Engineer: The target is the nitrite reductase small subunit NirD from Piscirickettsiaceae.

Target sequence: MNEFQPVCKVDELVPDAGVAALMQDTQIALFYVGGEVFAMDNFDPVGRANVMSRGMTGDLNGELMVASPLQKQHYSLRSGECLDNPEIVIPVYEACIDGDWVKVRVP

Starting binder: MSEFEEFLEKIINGEEEPRELDKELTKKWKKEIFGIDISKYPDSLGPINFTDEQLREQLREEAEVILEFLKQ

Modelled complex:
């Protein structure tokens, strides 16, 4: 079973900024929005590049989203679903704040 | 060639320290693509668990993708 792994300290994060992390063989994008952490795969399947950590976070009608820096597709931070095409989904990973630490569980 | 495109070529050519290139790419990309100037905000944490060589490879791939996108 994959365990939660520490990634960084919470106080190192800048709200609304993305951070790329290499966790084992998985490259993730980590976001800190509204006091919560979110993790998704860093690969943008539409743009076909590992760029999601450079995206811009936002709130679209109550849905927390990140816009890809390439073609500005919006992906839900919670589900990874693309707003305009729900068949396109970026894998999301469980992320939490445990004490001073941000932790993520990757496959 | 624009200043941003010249910067992307610098990345592709493997110039300068990868951690500094990553930080500068974030600022330039936010400005160029989203119209946001983040220079007055705290720097975000850099890429975690990347060796310098892994980061150089990632930056090169990003720069090539961005250049191709800008030519469309």
């Amino acid at each position: 079973m994959n365990e939660f792994q520490p990634v960084c300290k919470v106080d190192e994060l800048v709200p609304d900024a993305g951070v790329a992390a290499l966790m084992q063989d998985t490259q993730i994008a980590l976001f800190y929005v509204g006091g919560e952490v979110f993790a998704m795969d860093n690969f943008d399947p539409v743009g076909r590049a590992n760029v999601m950590s450079r995206g811009m976070t936002g709130d679209l009608n109550g849905e927390l989203m990140v816009a890809s820096p390439l073609q500005k597709q919006h992906y839900s931070l919670r589900s990874g679903e693309c707003l305009d095409n729900p068949e396109i989904v970026i894998p999301v990973y469980e992320a939490c704040i445990d004490g001073d630490w941000v932790k993520v569980r990757v496959p | 060639m624009s200043e941003f495109e010249e910067f992307l070529e610098k990345i592709i050519n493997g110039e300068e320290e990868p951690r500094e290139l990553d930080k500068e790419l974030t600022k330039k990309w936010k400005k160029e693509i989203f119209g946001i100037d983040i220079s007055k905000y705290p720097d975000s944490l850099g890429p975690i668990n990347f060796t310098d060589e892994q980061l150089r490879e990632q930056l090169r791939e990003e720069a090539e993708v961005i250049l191709e996108f800008l030519k469309q």

Analyst: Every structure and effect described here is computed, not measured.

Engineer: The first candidate mutates the starting binder, our template, with L25→F and F34→A in helix 2. What happens?

Analyst: The pair is predicted to impair binding. F25 still rests on target R54, but A34 keeps only M56 from the target patch F34 covers: G55, M56, A67, P69 and K72. Alanine is probably too small, and binder W29 loses contacts too.

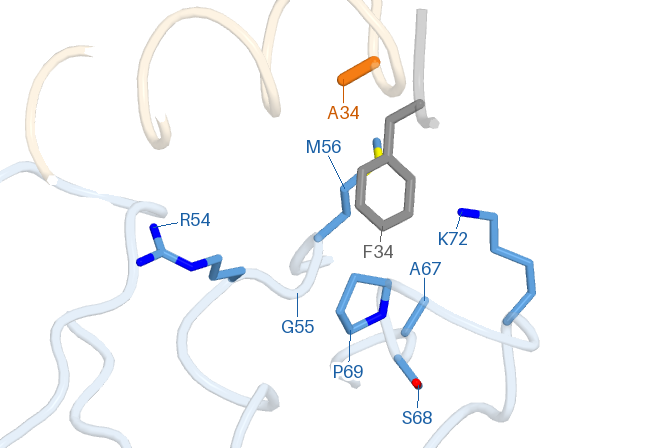
F34→A near target M56, P69 and K72, with the old side chain gray, the new one orange and target residues blue. In every panel, a dashed line is a polar contact in that particular model; the discussion ignores those that don't recur across predictions.

Engineer: What about Q54→W and L59→D in helix 3?

Analyst: They are predicted to impair binding. Both positions go from grazing the target to engaging it, W54 against target L22 and D59 in a salt bridge with target R54. Binder W29 loses its hydrogen bond to target P69's backbone, but the contacts offer no clear explanation.

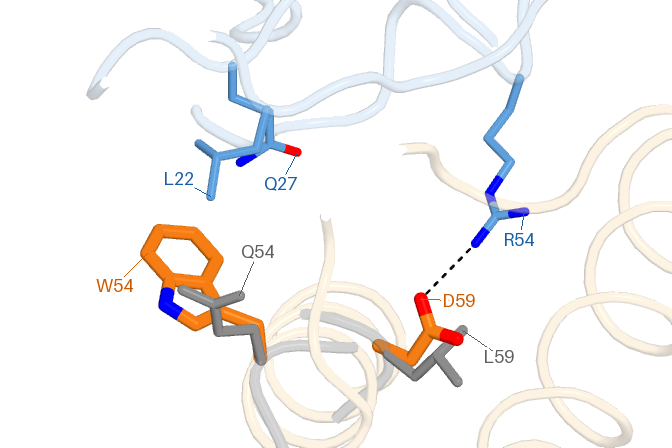
Q54→W and L59→D with target L22, Q27 and R54.

Engineer: And K30→N in helix 2 with E62→D in helix 3?

Analyst: Predicted binding is impaired. N30 gives up lysine's hydrogen bond to the backbone of target G55, perhaps for lack of reach. D62 keeps the salt bridge to target R54, though its shorter side chain may also contribute.

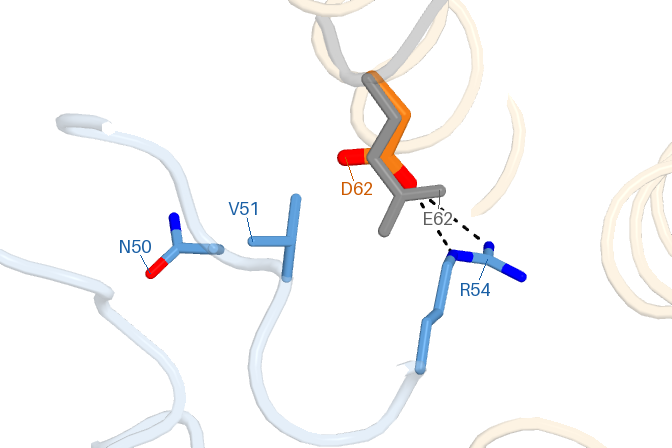
E62→D beside target N50, V51 and R54.

Engineer: Suppose helix 2 takes D22→S and L25→D.

Analyst: That is predicted to impair binding severely. Binder D22 pairs with target R54 and L25 leans on it, whereas neither replacement holds a steady contact. Binder T26 also loses its hydrogen bond there, suggesting a broadly loosened grip on the arginine.

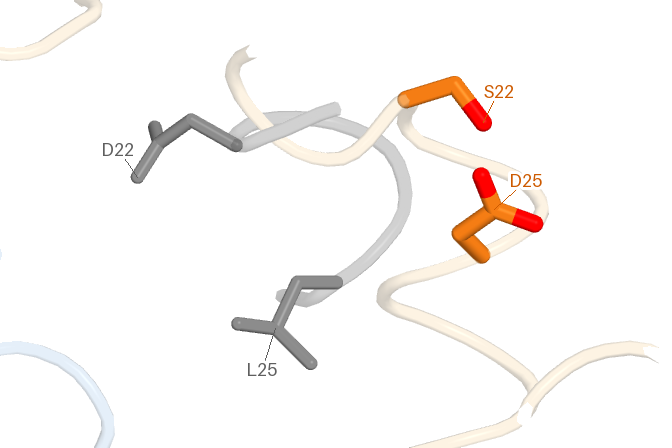
D22→S and L25→D, with the old binder overlaid on the new pose and no target residue near enough to draw.

Engineer: How does D22→N fare with Q58→A in helix 3?

Analyst: This candidate is predicted to impair binding. Neutral N22 makes a hydrogen bond to target R54 in place of the salt bridge, and A58 cannot replace glutamine's bond to the backbone of target N50. Either loss could matter.

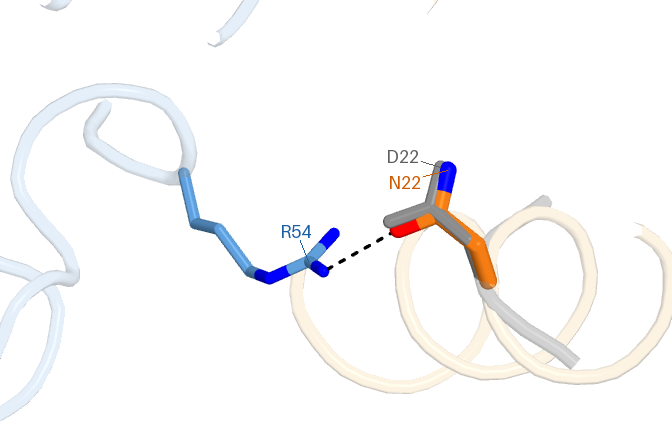
D22→N beside target R54.

Engineer: And D22→N with Q58→D?

Analyst: Again the mutations are predicted to impair binding. D58 trades target N50 for a hydrogen bond to target Q27. The missing charge at binder position 22 is a plausible shared cause, but both candidates also remove Q58.

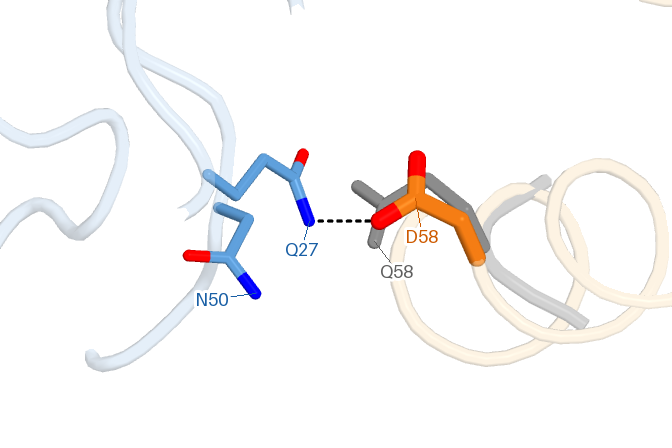
Q58→D with target Q27 and N50.

Engineer: Next, F34→H with E62→K?

Analyst: These are predicted to impair binding heavily. H34 hydrogen-bonds to target P69's backbone but no longer covers target G55, M56 or A67. K62 touches target V51 and puts a positive charge near R54, probably turning attraction into repulsion.

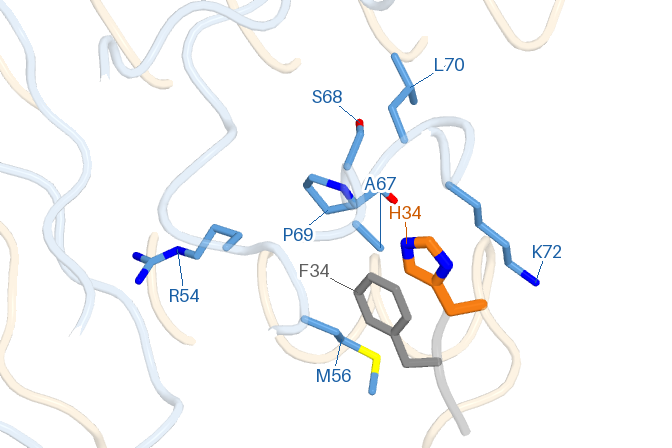
F34→H among target M56, A67, P69 and K72.

Engineer: What do K30→W and Q54→Y do?

Analyst: They are predicted to leave binding about unchanged. W30 lies over target G55 and M56, and its backbone partner switches from G55 to R54. Y54 settles against target L22 and hydrogen-bonds to Q27. Binder F34, L45 and F50 lose some packing, which may offset the gains. The template stays.

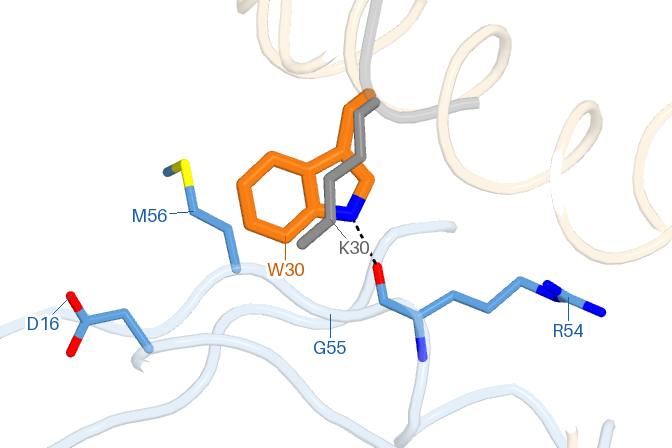
K30→W with target R54, G55 and M56.

Engineer: In the binder's loop, what about L45→R and I48→M?

Analyst: The prediction is that they impair binding. R45 forms a salt bridge with target E12 but abandons leucine's contacts with C8 and V19. M48 retains the backbone hydrogen bonds to target A20 and L22 while losing V7. Nonpolar coverage seems more valuable here than an added charge pair.

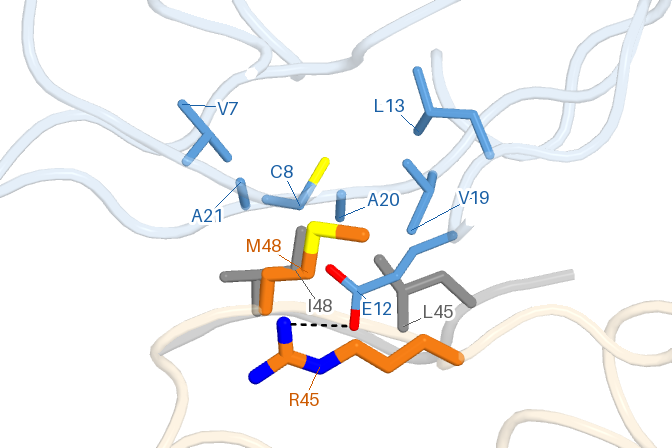
L45→R and I48→M near target V7, C8, E12 and V19.

Engineer: And W29→E in helix 2 with F50→I in the loop?

Analyst: They are predicted to impair binding drastically, and the complex cannot be modelled with confidence. In the template, W29 spans target V51, R54, P69 and L70, while F50 covers target A20, A21, L22 and Q27. Removing both rings probably costs two anchors, though their shares cannot be separated.

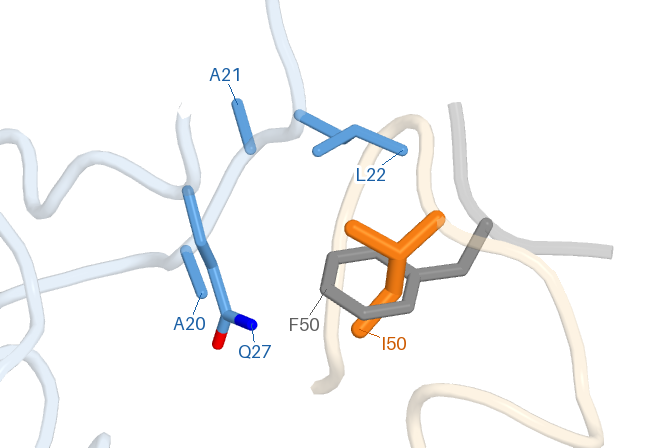
F50→I with target A20, A21, L22 and Q27.

Engineer: How about L25→D with L45→D?

Analyst: Binding is predicted to be impaired. This time D25 forms a salt bridge with target R54. D45, however, loses leucine's packing and sits near the negative charge of target E12, a likely penalty.

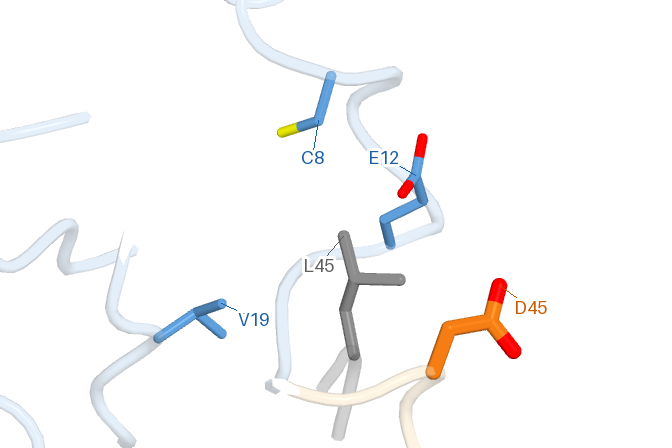
L45→D beside target C8, E12 and V19.

Engineer: What comes of D22→E with L59→I?

Analyst: This pair is predicted to improve binding and becomes the template. E22 keeps the salt bridge to target R54, while I59, like leucine, only brushes it. Binder E62 now also packs against that arginine. Glutamate's extra length may allow better geometry, but neither mutation is tested alone.

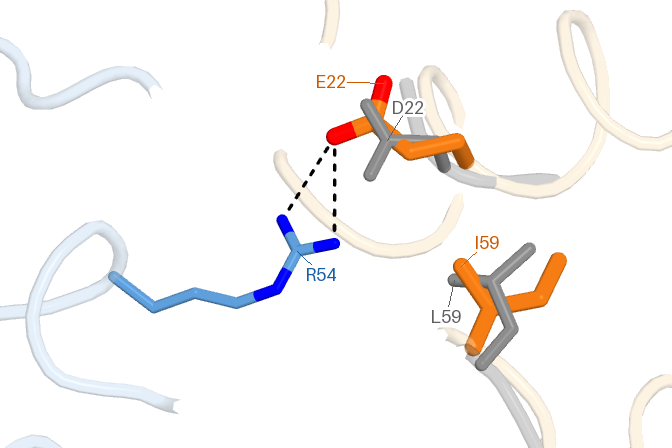
D22→E and L59→I around target R54.

Engineer: On that template, I11→V in helix 1 and T26→V in helix 2?

Analyst: They are predicted to impair binding. Binder position 11 has no steady target contact with either residue. V26 lacks threonine's hydroxyl and loses the hydrogen bond to target R54, and binder L25 slips off that arginine too.

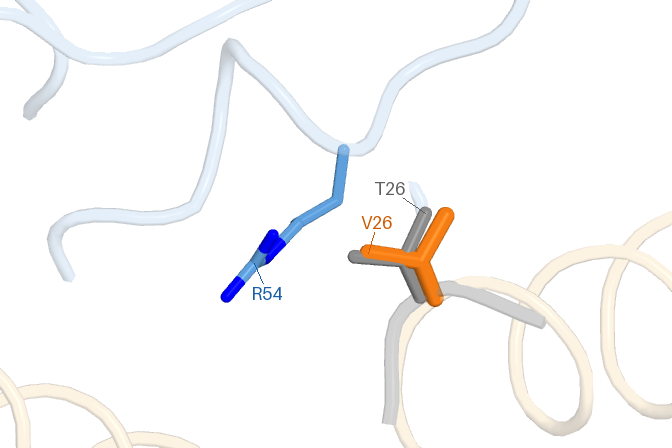
T26→V beside target R54.

Engineer: And T26→A with I33→M, also in helix 2?

Analyst: Together they are predicted to improve binding, so both enter the template. A26 also gives up the bond to target R54, so that loss alone is unlikely to explain the valine candidate. M33 keeps its backbone hydrogen bond to target K72 but leaves P69. Meanwhile, binder W29 regains target L70, and binder K30 bonds to target R54's backbone. The helix may seat better, though neither mutation can claim the credit.

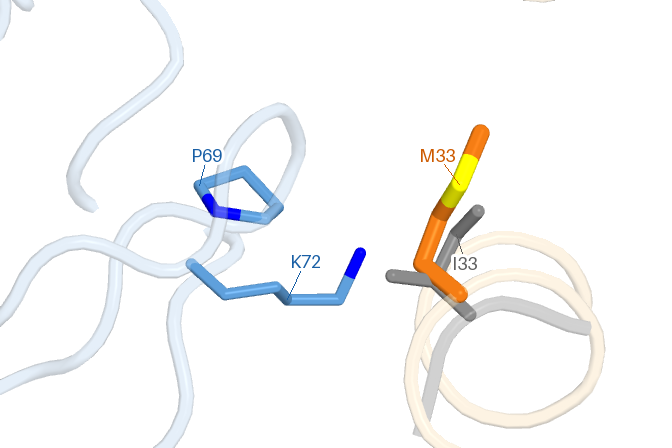
I33→M near target P69 and K72.

Engineer: What about E22→S with L45→P?

Analyst: The combination is predicted to impair binding. S22 replaces the salt bridge to target R54 with hydrogen bonds. P45 touches target E12 but loses C8 and V19, as arginine and aspartate do at this position.

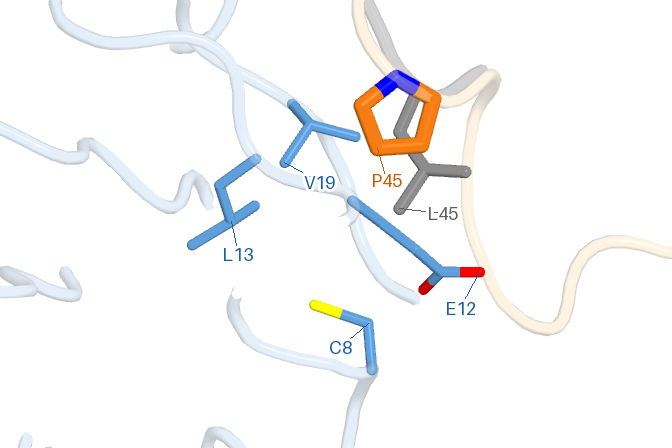
L45→P with target C8, E12 and V19.

Engineer: And F50→L with E62→D?

Analyst: These are predicted to impair binding sharply. L50 holds only target L22, leaving A20, A21 and Q27, and binder L45 and I48 lose contacts too. D62 preserves the salt bridge to target R54. The missing ring is the likelier cause, although the other candidate with D62 also fares worse.

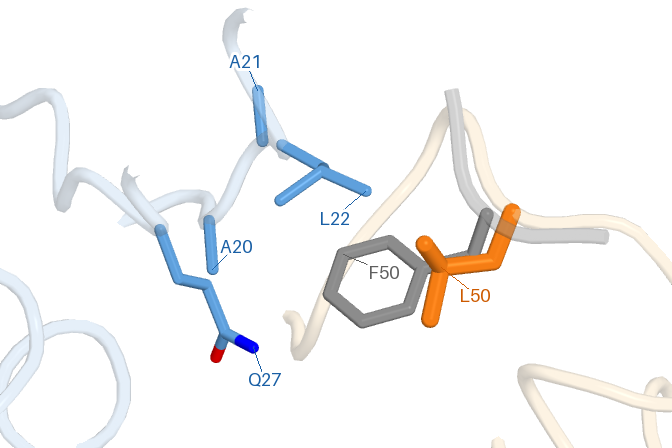
F50→L against target A20, A21, L22 and Q27.

Engineer: Which design comes out best overall?

Analyst: The one carrying D22→E, T26→A, I33→M and L59→I. It is predicted to improve binding greatly over the start, with a confidently modelled interface.

Final binder: MSEFEEFLEKIINGEEEPRELEKELAKKWKKEMFGIDISKYPDSLGPINFTDEQLREQIREEAEVILEFLKQ

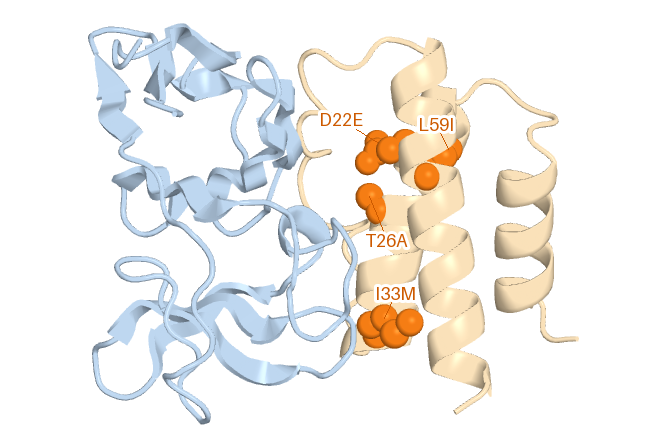
The final complex, with the target pale blue, the binder pale orange and the side chains changed from the start as orange spheres.

Engineer: What does this target want from a binder?

Analyst: Since mutations come in pairs, each preference is an inference. The predictions favor acidic residues at binder positions 22 and 62, best as glutamates, pairing with target R54. They favor aromatic rings at W29 and F34 around target P69, and at F50 over target A20 to L22. In the binder's loop, nonpolar L45 and I48 cover target C8 and V19, with I48 also bonding backbone to backbone. Binder position 30 seems to need enough reach for the target backbone near G55, and Q58 supplies a bond to target N50.

The predictions argue against shrinking the rings, neutralizing position 22, placing a positive charge at 62, or putting a charge or proline at 45. Extra salt bridges bring no predicted gain in the candidates that also sacrifice nonpolar packing.